User: The target is a bacterial pyruvate carboxyltransferase domain-containing protein.

Target sequence: MSTLAPDDVDRFLLKLAGSGVHNVAIVDSFGALYPYHVRYLVHKYMNYLGEGIKVGVHFHNNQQQAFANSVVAIDEGVDFVDATVTGIGRGAGNCPLELLLFYLDNPHYDVAPVLDLVETFAGLKEELRWGYHLPYAITGYYNLHPRAAIERMARDERYQVRGMYEALAGRMPATQVPMALKTVS

Starting minibinder: LTIRVLIVEFVVSSDVDEFLRLAERVRDVVRRMLKGEDVDDVNVDVRPTPASPRGHWFLEFRLRIPDDDRR

Predicted complex (target, then binder):
Amino acid sequence: MSTLAPDDVDRFLLKLAGSGVHNVAIVDSFGALYPYHVRYLVHKYMNYLGEGIKVGVHFHNNQQQAFANSVVAIDEGVDFVDATVTGIGRGAGNCPLELLLFYLDNPHYDVAPVLDLVETFAGLKEELRWGYHLPYAITGYYNLHPRAAIERMARDERYQVRGMYEALAGRMPATQVPMALKTVS
Amino acid sequence: LTIRVLIVEFVVSSDVDEFLRLAERVRDVVRRMLKGEDVDDVNVDVRPTPASPRGHWFLEFRLRIPDDDRR
Repeated sequence: MSTLAPDDVDRFLLKLAGSGVHNVAIVDSFGALYPYHVRYLVHKYMNYLGEGIKVGVHFHNNQQQAFANSVVAIDEGVDFVDATVTGIGRGAGNCPLELLLFYLDNPHYDVAPVLDLVETFAGLKEELRWGYHLPYAITGYYNLHPRAAIERMARDERYQVRGMYEALAGRMPATQVPMALKTVS
Repeated sequence: LTIRVLIVEFVVSSDVDEFLRLAERVRDVVRRMLKGEDVDDVNVDVRPTPASPRGHWFLEFRLRIPDDDRR
């Protein structure tokens, strides 16, 4: 997703516009996107797909950006946002539902029942340890699949990160990929 | 604005019945959050992938947030 060349994204969107699909999501699989990528991608998707196709977002939290990027996407006028209770998901996880509900602050909804799920997921949290951890941030920064970070979490090596960072030195970080080249598909 | 609430199976430790119980718990909570409104489009669909038999199982709820929060 974040590794696609700009022309590949353009070709992808042109095919989608003619395909008859009703919904398209911008997916940040590696958690490598920053707010300026999100603004650019949302505008590009909406321009290519028009009002006949719903555009949404599905962001991962590797660099702790899933909520912030989702807020940016909402401000830019996306039609839908993917979220999970407490951000539960593989690795660093997803946009936390409760944070979106706090942000939207809609008086027609009662957030309190959602908070009751925290205890339901507590055992899973201790087992799976989803959420922000520096190994996930390092792979996200280098625009890489989080495999190396997942392996470190499984070995309980989430604090021995300098060697991981140094082993990846020399790769092009997500901040240096041209804006059009850093788009999620 | 719609919020799509997802549950991914790989975070459930072992079996389909445990996942379905968790999914039903989340559905009940979403219903209470909505005060009984707008949950009819929610499906529990369990689709293991060939590459991950305990893999990606999805429960999707759509929450419609009004265009303004006056109503």

Advisor: All structures here are modeled, and the effects on binding are estimates that no experiment has tested.

User: What do the binder swaps L6I, F10P, K35S and R64Y do?

Advisor: They are predicted to be neutral, so the start remains the running best. In the binder's first strand, Ile6 keeps leucine's backbone hydrogen bond to target Ala83. Pro10 loses phenylalanine's contact with target Arg90, and Tyr64 drops a hydrogen bond to target Tyr109, at no evident net cost.

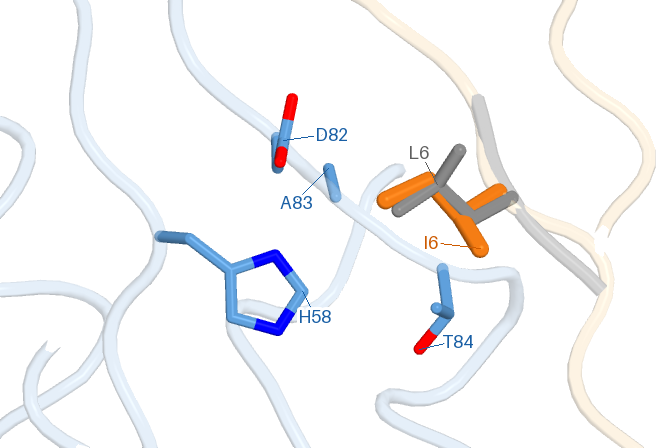
L6I near target Asp82 and Ala83, with the old side chain gray, the new one orange and target residues blue. Dashes in these pictures mark polar contacts in a single prediction; a bond that most other predictions lack is treated as absent in the text.

User: What about T2I, I7L and M33Y?

Advisor: This design outperforms the start in silico and becomes the running best. On the strand, Ile2 adds packing against target Phe80, and Leu7 reaches target Phe121. On the binder's helix, Tyr33 keeps methionine's contacts with target Leu101 and Val114 while extending to Tyr109 and Val111. Broader nonpolar contact may explain the gain, though no swap is isolated.

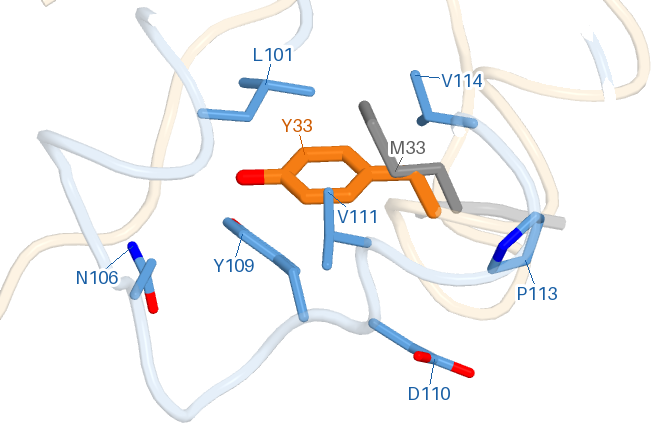
M33Y among target Leu101, Tyr109, Val111 and Val114.

User: And L1E, R4K and R25E?

Advisor: The calculation strongly disfavors them. Leu1 packs against target Ile74, Phe80 and Leu104, whereas charged Glu1 finds no lasting partner. Lys4 lacks arginine's salt bridge to target Asp82. The binder shifts, with Lys4 taking over Ile2's backbone bonds, which suggests that the strand slips out of register.

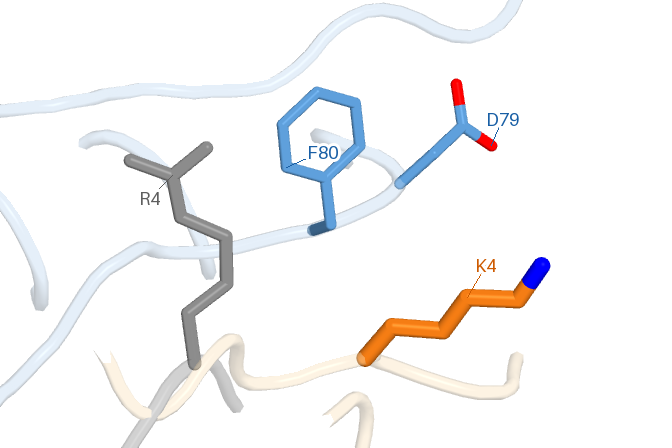
R4K near target Asp79 and Phe80, with the old binder laid onto the new pose.

User: How do F10P and V30L fare?

Advisor: The pair is predicted to be beneficial and gives the new running best. Pro10 on the strand grazes target Arg90, and Leu30 on the helix brushes target Leu97, where neither predecessor had steady contact. Such faint contacts do not explain the gain.

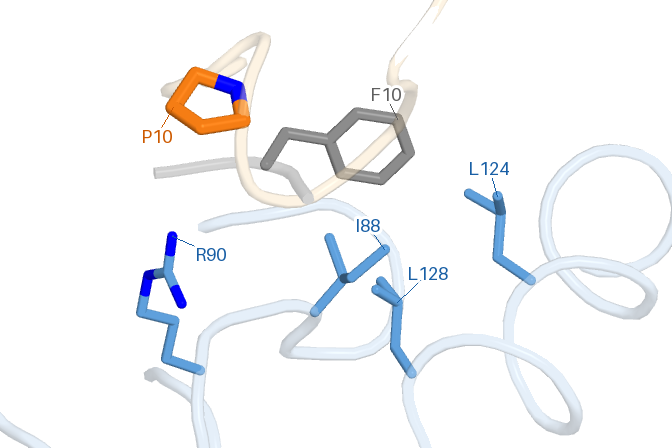
F10P near target Ile88, Arg90, Leu124 and Leu128.

User: What happens with I2M, V29R, L63F and I65M?

Advisor: They are predicted to be harmless, but the running best stays. Arg29 on the helix trades packing on target Val114 for a salt bridge to Asp116. Met2 and Met65 preserve the isoleucines' contacts, as similarly nonpolar side chains might.

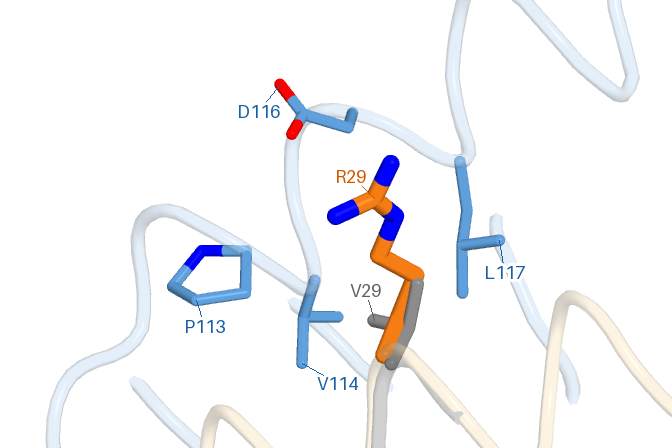
V29R beside target Pro113, Val114, Asp116 and Leu117.

User: And L63F with R71Y?

Advisor: The prediction is neutral, and neither is kept. Phe63 in the binder's third strand packs on target Leu101, and Tyr71 at its tail meets target Pro107. Both replace marginal contacts, so added packing does not always pay.

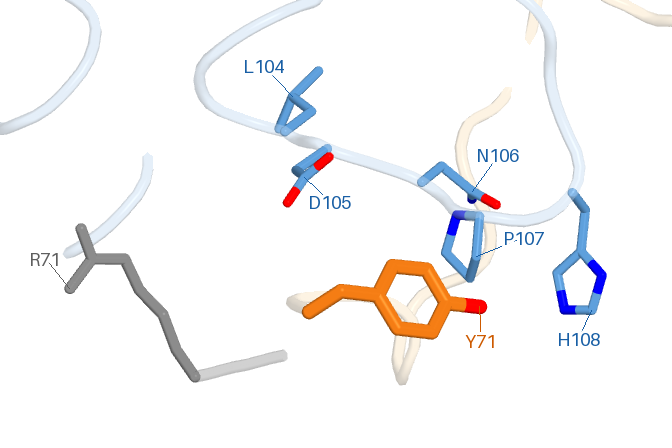
R71Y near target Asn106 and Pro107, with the old binder laid onto the new pose.

User: What do L1Y, V5W and R71Q bring?

Advisor: This design underperforms badly in silico. Tyr1 keeps target Ile74 but loses Phe80 and Leu104. Trp5 reaches beyond valine's partner, target Leu97, to Leu117 and Phe121, yet binder Leu6 loses its backbone bond to target Ala83. The bulky rings may pry the strand away.

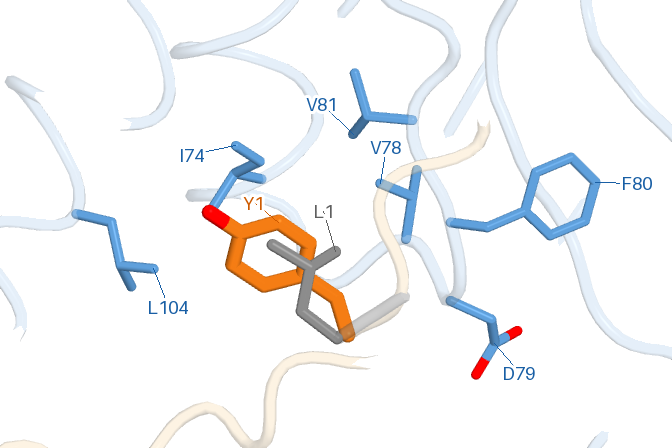
L1Y near target Ile74, Asp79, Phe80 and Leu104.

User: How about R4S, L6I and V29A?

Advisor: They are predicted to be neutral and are not carried forward. Ser4 gives up the salt bridge to target Asp82 but retains backbone bonds to Val81 and Ala83, suggesting that strand pairing matters more than charge here. Ala29 loses target Val114 but still touches Pro113 and Leu117.

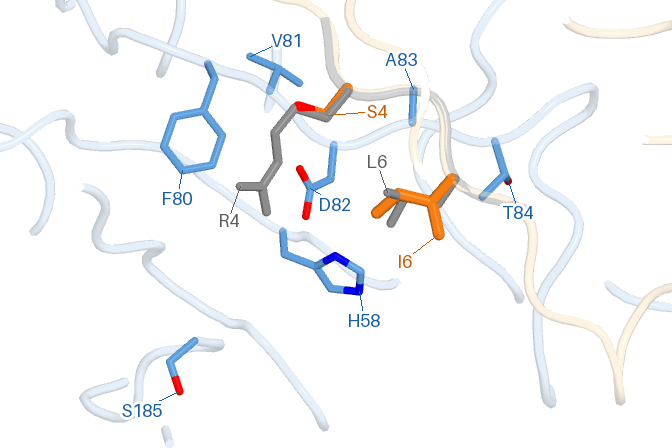
R4S and L6I along target Phe80, Val81, Asp82 and Ala83.

User: And L7F, E37F, I65M and P66A?

Advisor: The set is predicted to be strongly deleterious. Phe7 adds target Ile88, and Phe37 in a loop gains packing on target Leu101 and Tyr109. Meanwhile, Met65 and Ala66 lose touch with that tyrosine. Crowding around it is possible, but I65M appeared in a neutral design, and the contacts identify no culprit.

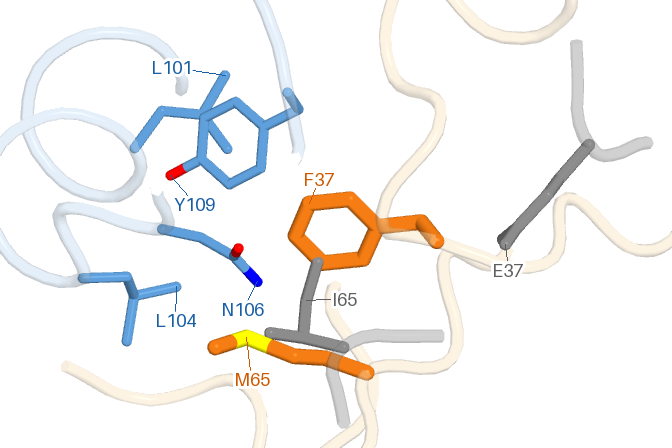
I65M and E37F near target Leu101, Leu104 and Tyr109.

User: What about L1K, R4K, R32K and P66N?

Advisor: These are heavily disfavored by the calculation. Lys1 exchanges leucine's nonpolar packing for a hydrogen bond to the backbone of target Val78. Lys4 keeps the strand pairing without the salt bridge, and Lys32 still touches target Pro113. Since serine was tolerated at binder position 4, losing Leu1 is the likelier cause.

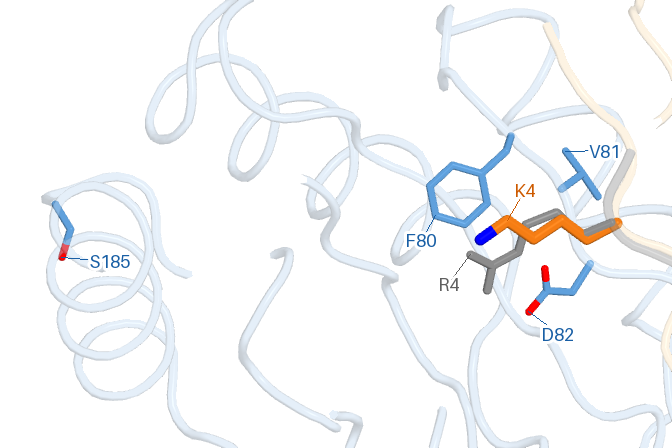
R4K beside target Phe80, Val81 and Asp82.

User: What comes of I2T, Y33M and T49V?

Advisor: They are predicted to be harmless, leaving the running best unchanged. Thr2 loses target Phe80, Met33 loses target Val111, and Val49 lies in a loop without steady target contact. Both reversions keep their backbone bonds, so Ile2 and Tyr33 appear dispensable in this setting.

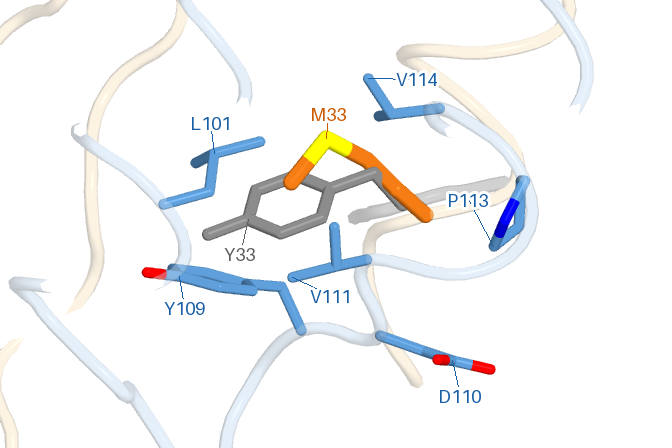
Y33M among target Leu101, Tyr109, Val111 and Val114.

User: And L1R, E37P and I65V?

Advisor: In silico, this design underperforms by a wide margin. Arg1 touches target Ile74 and bonds to the backbone of Val78, but abandons Phe80 and Leu104. The shorter Val65 loses target Tyr109. A charged residue probably suits Leu1's greasy site poorly, though the other swaps may contribute.

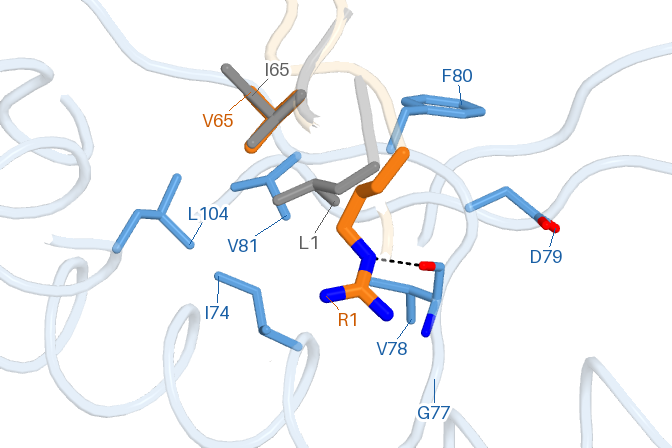
L1R and I65V near target Ile74, Val78, Phe80 and Leu104.

User: How do L34M, E37A and R70Y compare?

Advisor: Their predicted effect is neutral, so they are dropped. Met34 on the helix packs on target Tyr109 as leucine does. Tyr70 in the tail newly reaches target Ile74 and Leu104, but binder Leu1 loses Leu104, so the changes may cancel.

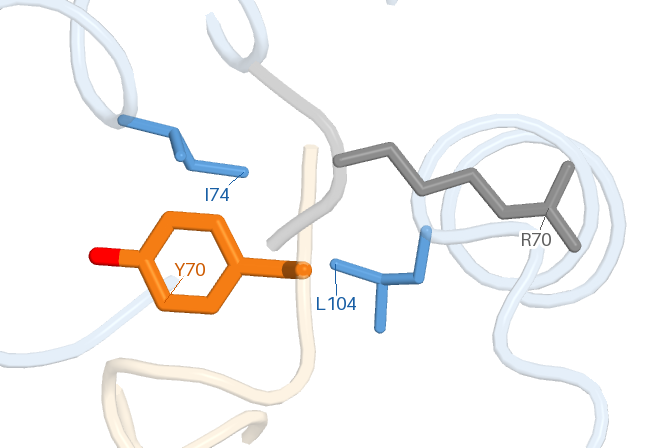
R70Y beside target Ile74 and Leu104, with the old binder laid onto the new pose.

User: What about I2L, R25F, Y33D and P66I?

Advisor: They are predicted to be very harmful, and the binder cannot be placed reliably. Asp33 would put a negative charge where tyrosine packs against target Leu101, Val111 and Val114. That is a plausible cause, but the new contacts are unknown.

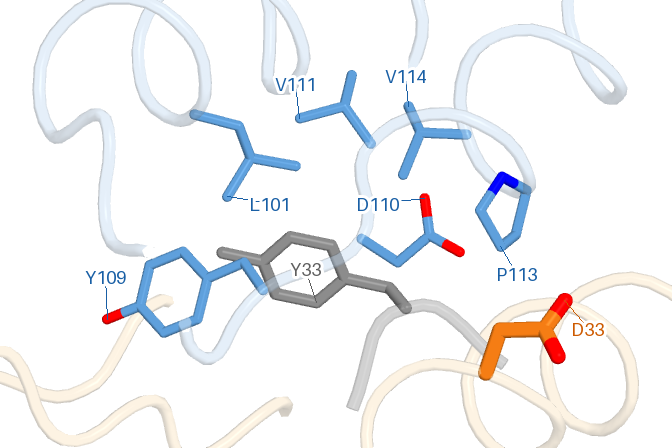
Y33D with target Leu101, Tyr109, Val111 and Val114.

User: And L1S, L7R, L30Y and K35E?

Advisor: The calculation sharply disfavors this design, and its position on the target is uncertain. Ser1 removes the leucine's bulk, Arg7 brings charge to a position facing target Phe121, and Glu35 reverses a loop charge beside target His108 and Tyr109. Any of the swaps could be responsible.

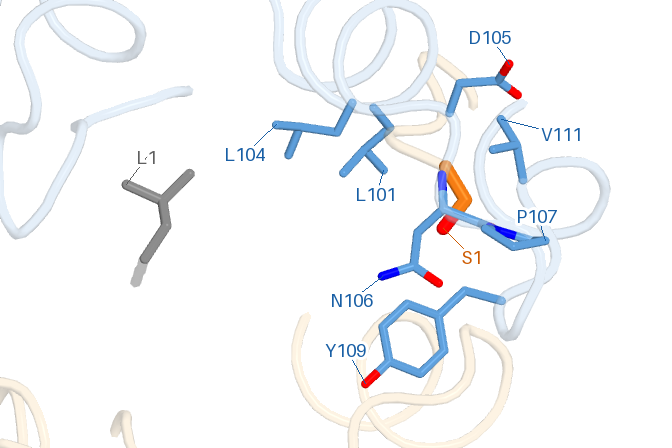
L1S, with the variant laid onto the earlier pose and target Leu101, Leu104 and Tyr109 drawn.

User: What do L6I, L22I, R25K and R32K do?

Advisor: They are predicted to be neutral, and the running best holds. The chemistry changes little: Ile6 retains the strand pairing, while on the helix Ile22 and Lys32 keep target Phe121 and Pro113, respectively. Lys25 turns a glancing contact with target Thr120 into a hydrogen bond.

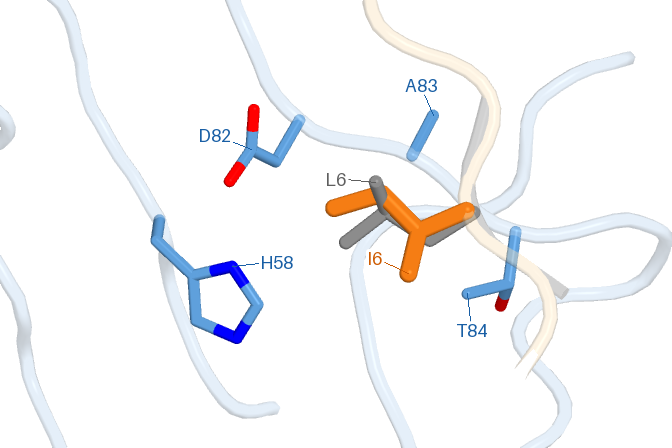
L6I beside target His58, Asp82, Ala83 and Thr84.

User: How about E9I, S14V, V29A and L63I?

Advisor: This design outperforms the running best in silico and replaces it. Ile9 packs on target Leu124, where glutamate had no steady contact, and neighboring Pro10 now meets target Leu128 and Trp130. Ala29 again loses target Val114, while Val14 and Ile63 make no lasting contact. The nonpolar packing at the strand's end is the likeliest explanation, though it is not isolated.

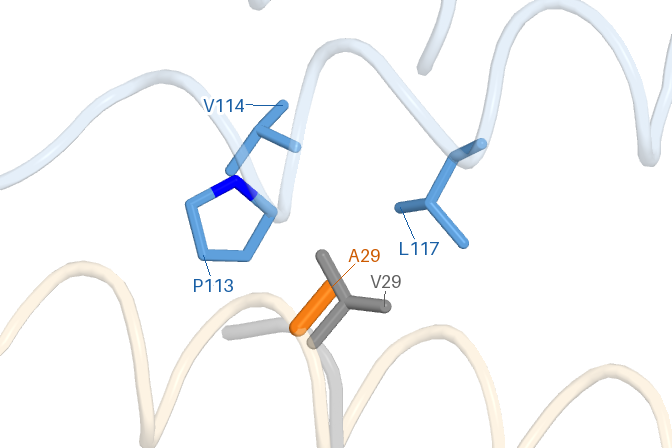
V29A beside target Pro113, Val114 and Leu117.

User: And L1A, I3M, R32H and L34S?

Advisor: They are predicted to be deleterious and are not kept. Met3 extends from target Leu100 to Leu97 and Leu101, but Ala1 loses leucine's packing and Ser34 only skims target Tyr109. Shrinking both leucines probably costs more than methionine adds.

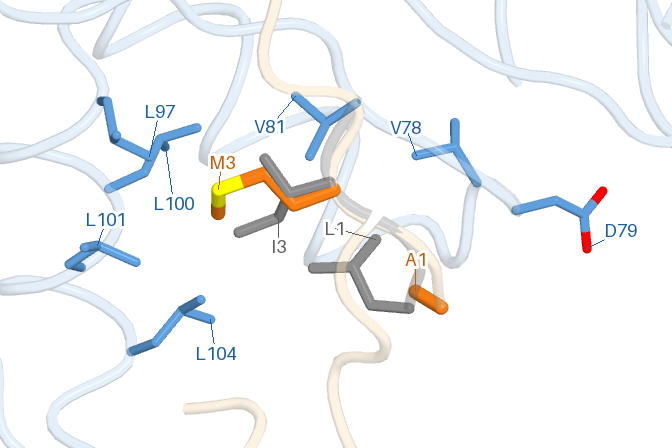
I3M and L1A near target Val78, Asp79, Leu97, Leu100 and Leu101.

User: Which design is best overall?

Advisor: The one carrying T2I, I7L, M33Y, F10P, V30L, E9I, S14V, V29A and L63I far outperforms the start in silico, with a confidently predicted interface.

Its sequence: LIIRVLLVIPVVSVDVDEFLRLAERVRDALRRYLKGEDVDDVNVDVRPTPASPRGHWFLEFRIRIPDDDRR

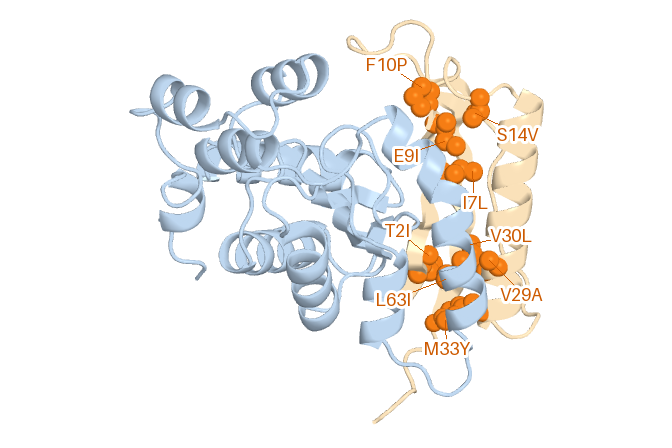
The final complex, with the target pale blue, the binder pale orange and side chains that differ from the start as orange spheres.

User: What does this target want from a binder?

Advisor: The predictions favor a strand whose positions 2, 4 and 6 pair through the backbone with target Asp79, Val81 and Ala83, with some freedom in their side chains. They favor leucine at binder position 1, against target Ile74, Phe80 and Leu104. Every design replacing it does worse, although always alongside other swaps.

Moderately sized nonpolar residues at binder positions 3, 5, 7, 9 and 10 suit the target's surface from Leu97 and Leu100 to Phe121, Leu124 and Trp130. On the binder's helix, tyrosine or methionine at 33 suits target Leu101 and Val114, and leucine or methionine at 34 suits Tyr109. Binder Ile65 covers target Leu104, while position 29 accepts varied side chains.

The calculation disfavors designs with charge at binder positions 1, 7 or 33, or large rings at 1, 5 or 7. Extra salt bridges and tail contacts bring no clear predicted benefit.